Side-chain changes in a minibinder against a bacterial AAA family ATPase

The binder covers a patch of a bacterial AAA family ATPase where helices, a strand and several loops meet. Nonpolar side chains lie there among histidines, acidic residues and accessible backbone groups. All structures here are computed, so every effect on binding is a prediction rather than a measurement.

Target sequence: MFFTQDVTGYVVGMGKRNYLIEGVSGSGKTSVCHELRRRGYHALDGDRELIPDETRLQQSSLAEAGPEGSVERAAWMHGQHVWDVDKVRSQAASKGSEMSFFCGGSRNYADVIHLFDAVFVLDVDQETLQRRLALRDRDAFGGRTEEQEYILTLHKTEQDIPAFGTVIDGTAALDEVVDQILEHCL

Starting binder sequence: PDILDRVMKKMRISPVQAMFKLSREFGLDEETEKLVEAVKKGDKEKMKELIEKAREKVKKLDEERNQ

Co-folded model of the target and the binder:
């Protein structure tokens, strides 16, 4: 096993690098994930690939959370949006790629934040976020008015994102957003 | 500059992120757990305190590694 033969005081860049791409719902995380994949990078869509298998089976509990489209149900759905720590750890440890991008947000990000070499936060202004949310499918989270108001409240208070990380202008063109991220990683 | 400062500069990351990386590389599980808990609480003062305490430990481990 090699690490380095001449240790100069730190070993930055040895081994696999793992990056978290965060932001509020509607900030462009899924689009960034898809563009990274199109460019040949290993990128994980956290909402589809990192959620617990049990969570998919528990969606029948939505009625307990409140009426469809209500703020109460939106808050409950947001609180249930967690990542499977074991899946995250397994992907972070995988040696199949030099870098992995974990795209998405989770309520339990603090449980896995220590696995990432850097965090990128997609920053969008309120007006841009409102426009993007207004275009969402009614079936997607944030597609209903009350859900949109809940998301905008989270954005205003920054409750759902790490207090630390590299801020990326999420209002730029998609290829520019991804270029900004990759510039920090190369 | 010590190893924390160098990692922060090379990777262009915050002190919290650099300390998570170094704690992982040196196997400092207790320090990692404490810092994770501070992040969960949003306790910025505690995060700073924990980073400074761990900085000294990481500095010593780095020096021992370079012998």

The binder has 67 residues and four helices. Its first helix rests against target V12, and the following loop reaches target A118 and H184. The second helix meets target I113, H114, F116, D117 and F164, while the third extends the interface to target A110 and D111. This design is the current lead at the outset, and each variant is built on whichever design leads at the time.

How is the V7->M/N66->W variant predicted to fare against the current lead? Far worse. In the lead, V7 on the binder's first helix rests against target V12, while N66, near the binder's end, only grazes target V7. Both replacements are larger and may be hard to accommodate. The variant cannot be placed reliably on the target, however, so no new contacts show which change matters.

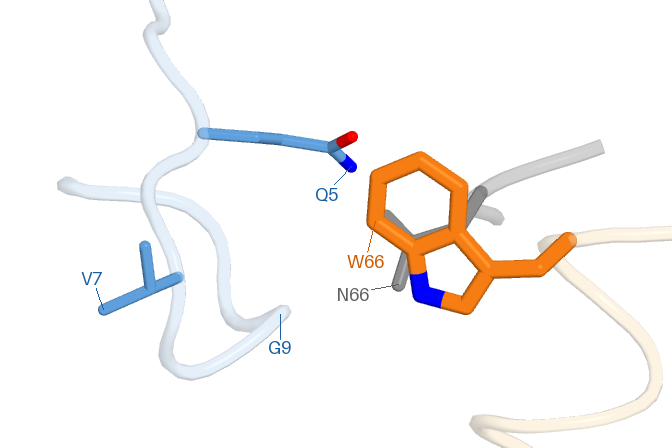
Binder change N66->W, with the old side chain in gray, the new one in orange and target Q5, V7 and G9 in blue. In every panel, a dashed line is a polar contact in that particular model; the text counts only contacts that most of the models share.

With I3->Q/Q17->I, would the binder be expected to hold the target more firmly? No, far less firmly. Binder I3 has no lasting contact, but Q17 on the second helix hydrogen-bonds to the backbone of target F116 and lies against target F164. Isoleucine's side chain cannot make that bond, and its branch near the backbone may fit poorly. No dependable bound arrangement emerges to test this idea.

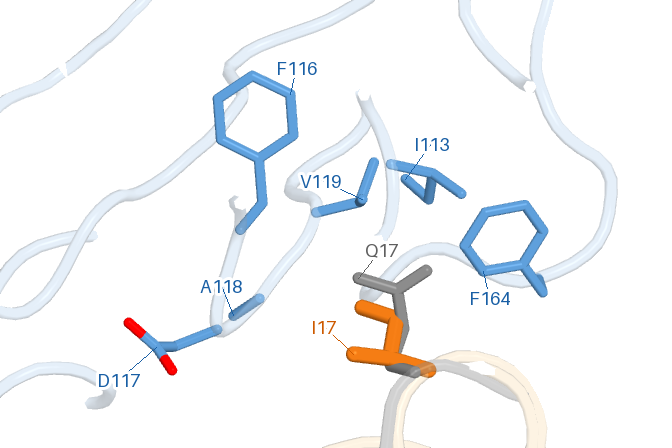
Binder change Q17->I, with target I113, F116, A118, V119 and F164.

What's the likely effect of K10->R/V36->L? A predicted loss in binding. Binder K10 leans on target V12 from the first helix, and V36 meets target H114 from the third. Arginine keeps the positive charge and leucine stays nonpolar, but each alters size and shape. The variant's position on the target is uncertain, so contacts cannot assign the loss to either.

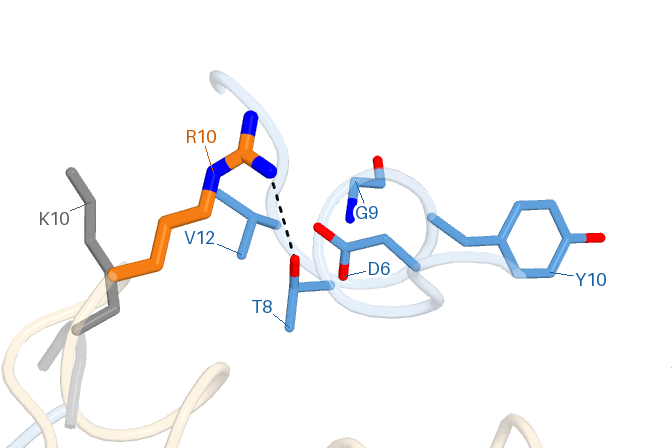
Binder change K10->R, with target D6, T8, G9, Y10 and V12.

What does S14->W/R65->F do to predicted affinity? Nothing meaningful, and the starting design stays the current lead. Binder loop residue S14 only brushes target F164, whereas tryptophan lies against it and hydrogen-bonds to the backbone of target F164 and G165. In the fourth helix, F65 gives up arginine's faint contacts with target V7, Y10 and V11. Binder R6 and L22 pick up target T8 and V11, respectively, but Q17 loses its hydrogen bond. The gains and losses may cancel.

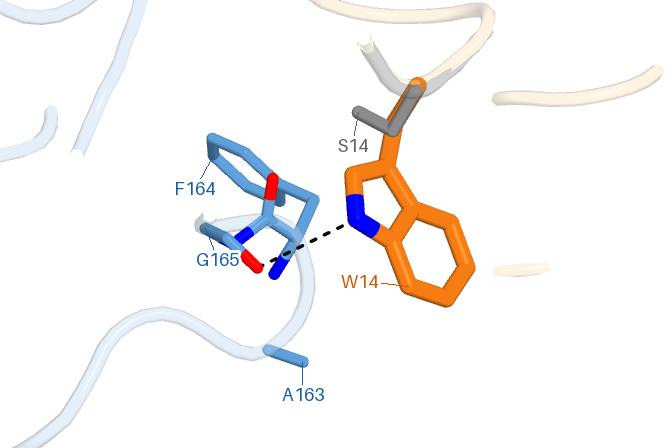
Binder change S14->W, with target A163, F164 and G165.

Where does M11->R/R65->K land in the predictions, relative to the current lead? Below it. Binder M11, at the end of the first helix, touches target V12 and D117, while binder R65 merely skims the surface. Arginine might seem a natural partner for that aspartate, yet the variant finds no reliable placement. Methionine's uncharged chain may suit the spot better, though the two changes are not separated.

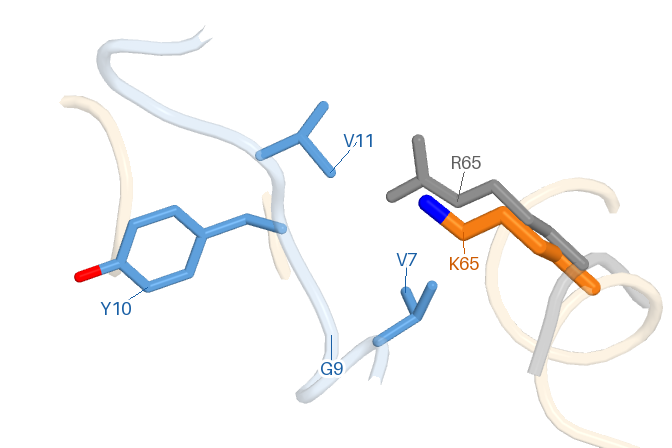
Binder change R65->K, overlaid on the earlier design's pose, with target V7, G9, Y10 and V11.

Does K10->R/M47->Q reduce predicted affinity? No, affinity seems to increase, and this variant becomes the current lead. Binder R10 rests against target V12 as lysine did, and position 47 in the fourth helix has no regular contact before or after. Binder K40 settles against target D111, its salt-bridge partner, while Q17 loses its bond to the backbone of target F116. These differences do not clearly explain the gain. Since K10->R also appears in the losing variant with V36->L, the accompanying change evidently matters.

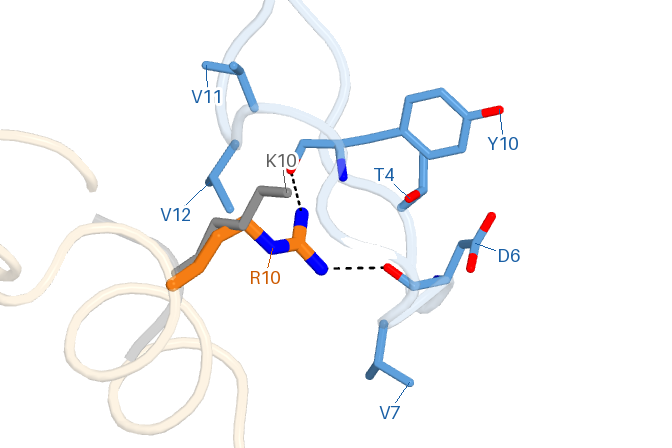
Binder change K10->R, with target D6, V7, Y10, V11 and V12.

How does R6->I/V7->I fare against the current lead? It is predicted to fare far worse. In this lead, binder R6 just reaches target Q5 and binder V7 has no consistent partner. Afterward, both first-helix positions make contact: I6 with target T8, and I7 with target V7 and V11. The contacts do not explain the loss, a reminder that added nonpolar contact need not improve a design.

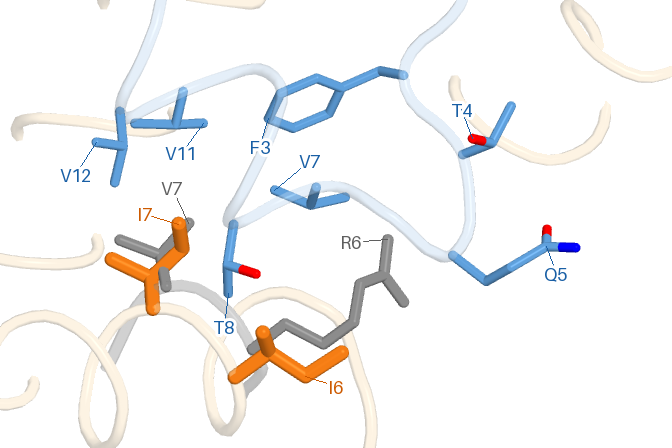
Binder changes R6->I/V7->I, with target Q5, V7, T8, V11 and V12.

Had the binder carried S14->L/K40->Y, would its modelled grip be firmer? No, much weaker. Binder K40 on the third helix lies against target A110 and D111 and forms a salt bridge with the latter. Tyrosine has no positive charge to offer that aspartate, a plausible cause of the loss. Leucine also adds bulk where binder S14 grazes target F164, and the variant has no well-defined bound position.

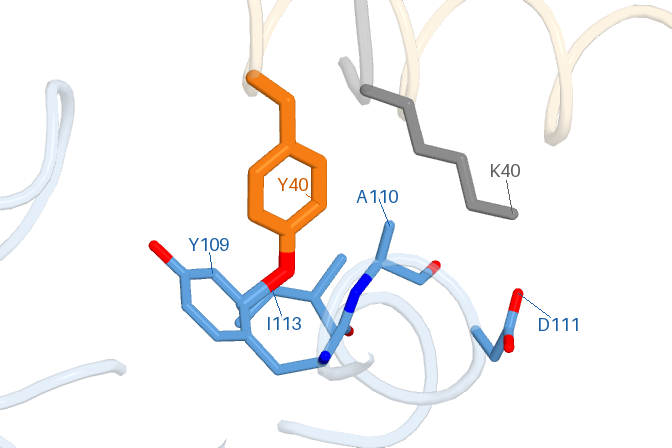
Binder change K40->Y, with target Y109, A110, D111 and I113.

What is I3->V/K40->Q likely to do? It brings a large predicted loss in binding, with no trustworthy placement. Binder I3 has no stable contact to lose, whereas glutamine at 40 cannot keep the salt bridge to target D111. Both an aromatic and a flexible polar replacement now accompany large losses, suggesting that lysine's charge matters, although neither is tested alone.

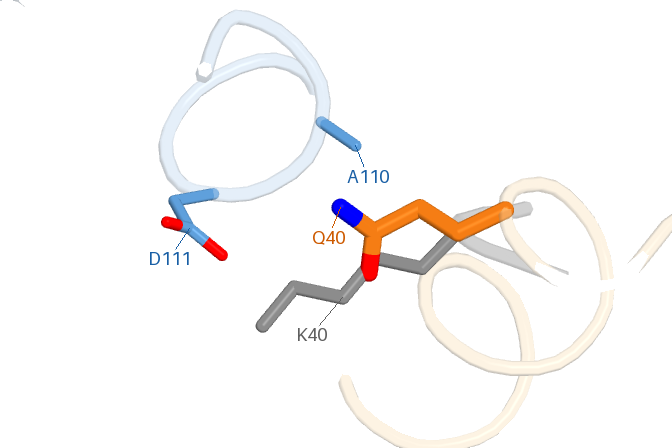
Binder change K40->Q, overlaid on the earlier design's pose, with target A110 and D111.

What does M11->K/E25->R do to computed affinity? It lowers it sharply. In the current lead, binder M11 only brushes target D117, and E25 on the second helix has no persistent partner. The changes add considerable positive charge and leave the binding arrangement unresolved. As with arginine earlier, a charge at position 11 may be unwelcome despite the nearby aspartate, but the sparse contacts cannot establish that.

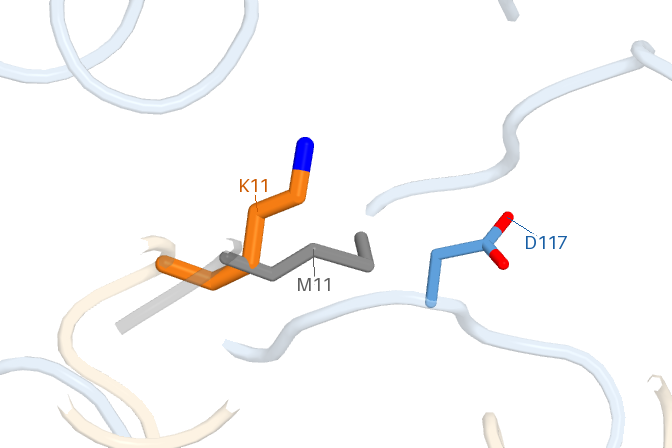
Binder change M11->K, with target D117.

Where is R10->F/R12->N predicted to land relative to the current lead? Far below it. Binder R12 reaches from its loop to form a salt bridge and a backbone hydrogen bond with target E183, while lying against target H184. Short, neutral asparagine probably cannot do the same. Phenylalanine also removes the charge of binder R10, beside target V12. Without a credible model of the bound variant, either change could be responsible.

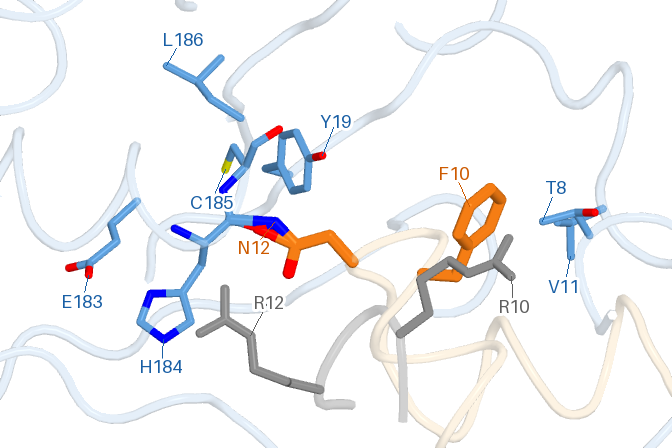
Binder changes R10->F/R12->N, with target T8, V11, E183 and H184.

Does K9->L/Q17->M reduce the binder's expected affinity? No, it seems to rise, and both changes are carried into the current lead. Where binder Q17 touches only target F164, methionine lies among target I113, F116, A118, V119 and F164. Its flexible, unbranched, nonpolar chain plausibly fits this hydrophobic patch in a way the earlier isoleucine cannot. Binder position 9 goes from no regular contact to grazing target T8. The whole binder also shifts, bringing its R6 against target T8 and G9 and its V7 against target Y10, so methionine cannot take sole credit.

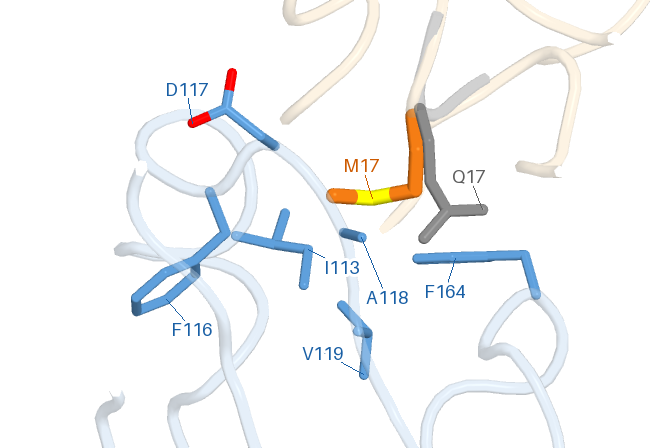
Binder change Q17->M, with target I113, F116, A118, V119 and F164.

How does M11->V/M17->K compare with the current lead? Its predicted binding is far worse, and its place on the target is unclear. Lysine resembles methionine in being long and unbranched, but would bring a charge to the nonpolar patch around target I113 and V119, which is probably costly. Valine also shortens the side chain with which binder position 11 reaches target D117.

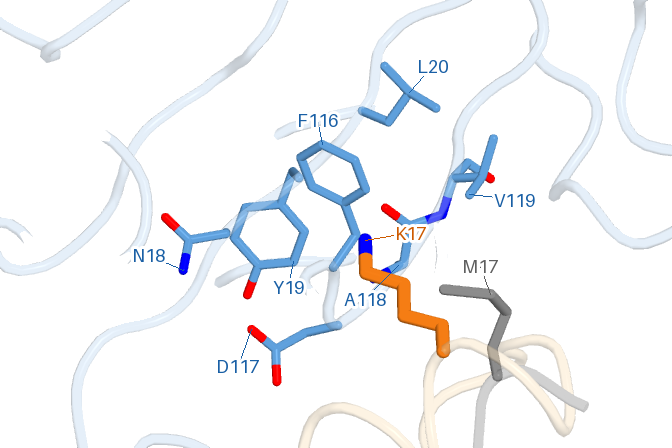
Binder change M17->K, overlaid on the earlier design's pose, with target F116, D117, A118 and V119.

Would R65->G/N66->E be expected to give a firmer hold? No, a weaker one. Neither position at the end of the binder's fourth helix has a consistent contact in the lead, and afterward E66 merely skims target T4. Binder I3 gains contact with target V7, M11 with target V12, and R6 hydrogen-bonds to target T8. However, R6 leaves target G9, and binder V7 and R10 both leave target Y10. Glycine may loosen the helix end, but the link to these rearrangements is uncertain.

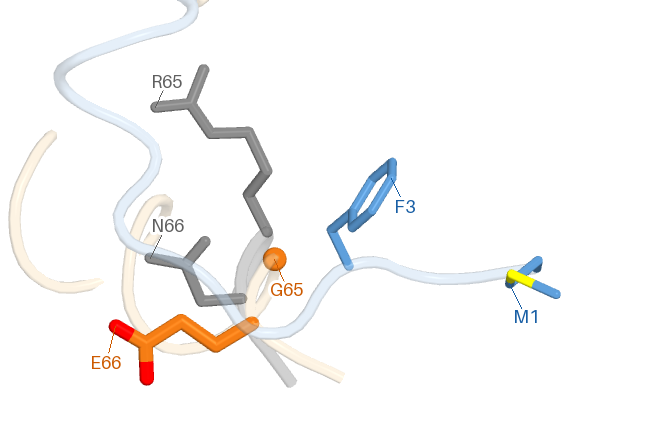
Binder changes R65->G/N66->E, with target M1 and F3.

What's the likely effect of M17->Q/I51->V? A loss in modelled binding. Glutamine at binder position 17 keeps target F164 but gives up target I113, F116, A118 and V119. Position 51, in the fourth helix, has no sustained contact in either form. This reversal supports the case for methionine on the hydrophobic patch, although I51->V could affect the binder's own fold.

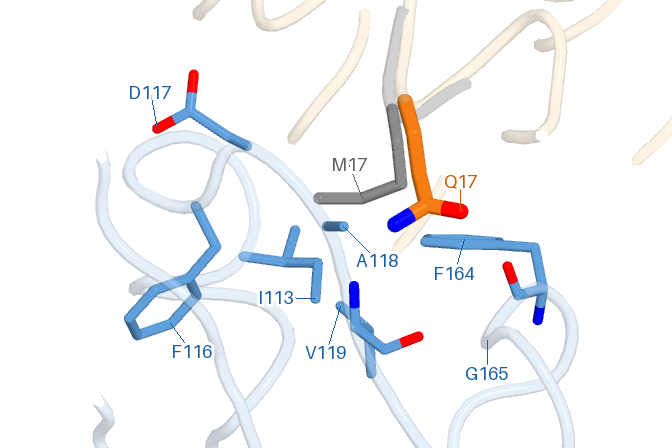
Binder change M17->Q, with target I113, F116, A118, V119 and F164.

What does R10->Q/V16->Y do to predicted affinity? It lowers it greatly. In the current lead, binder R10 forms a salt bridge with target D6 and lies along target T8, Y10 and V12. Glutamine instead touches target V7 and hydrogen-bonds to the backbone of target Q5 and V7. Tyrosine on the second helix keeps valine's contact with target F164. The binder shifts, its R6 and V7 lose their former partners, and its R12 comes near target R17. The lost salt bridge and this meeting of positive charges may both contribute.

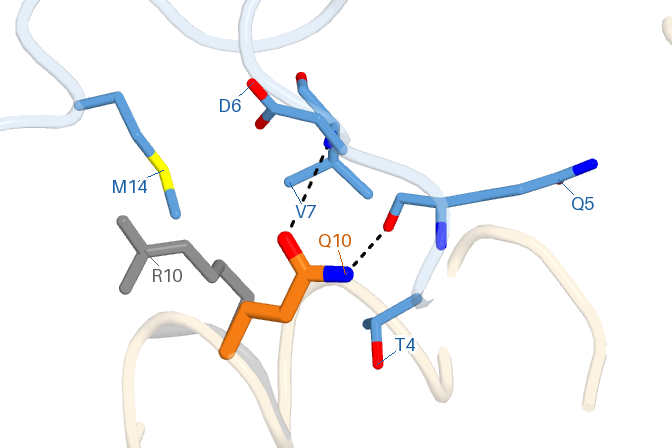
Binder change R10->Q, with the old binder overlaid on the new pose, and target Q5, D6 and V7.

Where does R6->H/R12->K land relative to the current lead? Below it, by prediction. Binder R6 rests against target T8 and G9, whereas histidine only brushes target T4 and V7. Lysine at 12 stays positive but trades arginine's hold on target E183 and H184 for a glancing contact with target T166. The binder shifts, its R10 leaves target Y10 and V12, and its R65 meets target Y10 as its V7 withdraws. Arginine's reach and hydrogen bonding may matter beyond charge alone.

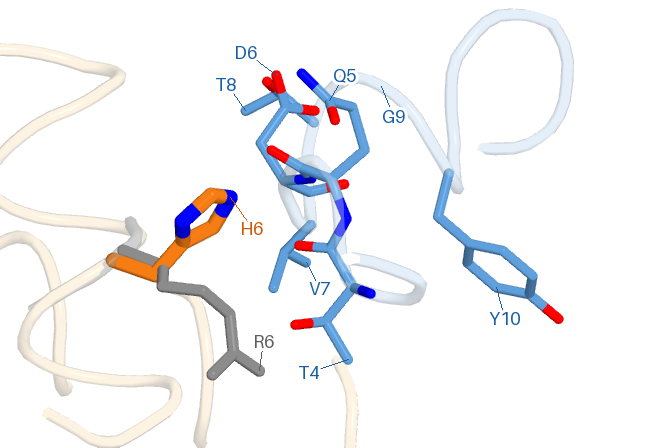
Binder change R6->H, with target T4, V7, T8, G9 and Y10.

Does I13->W/V16->S reduce computed affinity? Yes, it seems to fall steeply. Binder I13 sits against target A118 from the loop, and V16 against target F164 from the second helix. Tryptophan may crowd the first site, while small, polar serine offers little to the aromatic ring at the second. Both readings are tentative, because the variant has no convincing bound position.

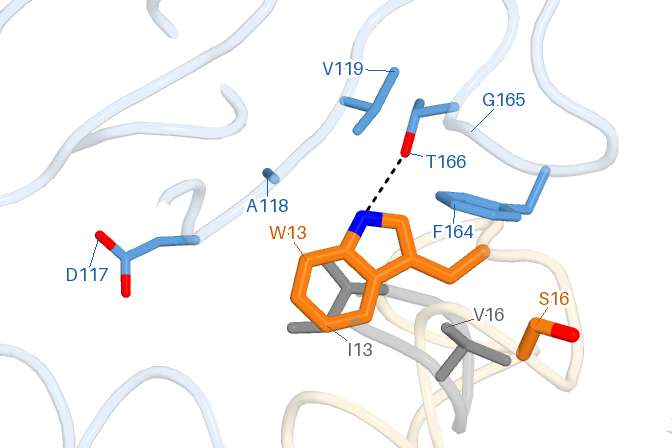
Binder changes I13->W/V16->S, with target D117, A118, V119, F164 and T166.

The best design overall is the K9->L/Q17->M variant, which also inherits K10->R/M47->Q. It is predicted to bind far better than the starting design, and its interface is modelled with confidence.

Final binder sequence: PDILDRVMLRMRISPVMAMFKLSREFGLDEETEKLVEAVKKGDKEKQKELIEKAREKVKKLDEERNQ

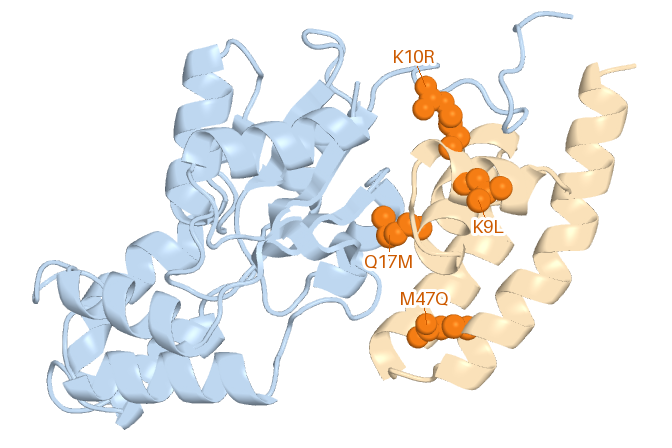
The final complex, with the target in pale blue, the binder in pale orange and the side chains changed from the start as orange spheres.

Against this target, the predictions favor a flexible nonpolar side chain at binder position 17, with methionine reaching target I113, F116, A118, V119 and F164. Nonpolar neighbors surround it: binder I13 on target A118, V16 and V39 on target F164, and F20 on target I113 and H114. Around these, the predictions favor positive residues paired with the target's acidic ones: binder R10 with D6, R12 with E183, and K40 with D111. Binder K21 and R24 likewise pair with target D117, though no variant tests them.

The predictions disfavor variants that put lysine, glutamine or isoleucine at binder position 17, replace M11, R6 or R12, remove the charge at 10 or 40, or resize V7, I13, V16 or V36. Because the changes come in pairs, each of these preferences is an inference. Together they favor a closely fitted nonpolar center ringed by salt bridges over simply adding bulk or positive charge.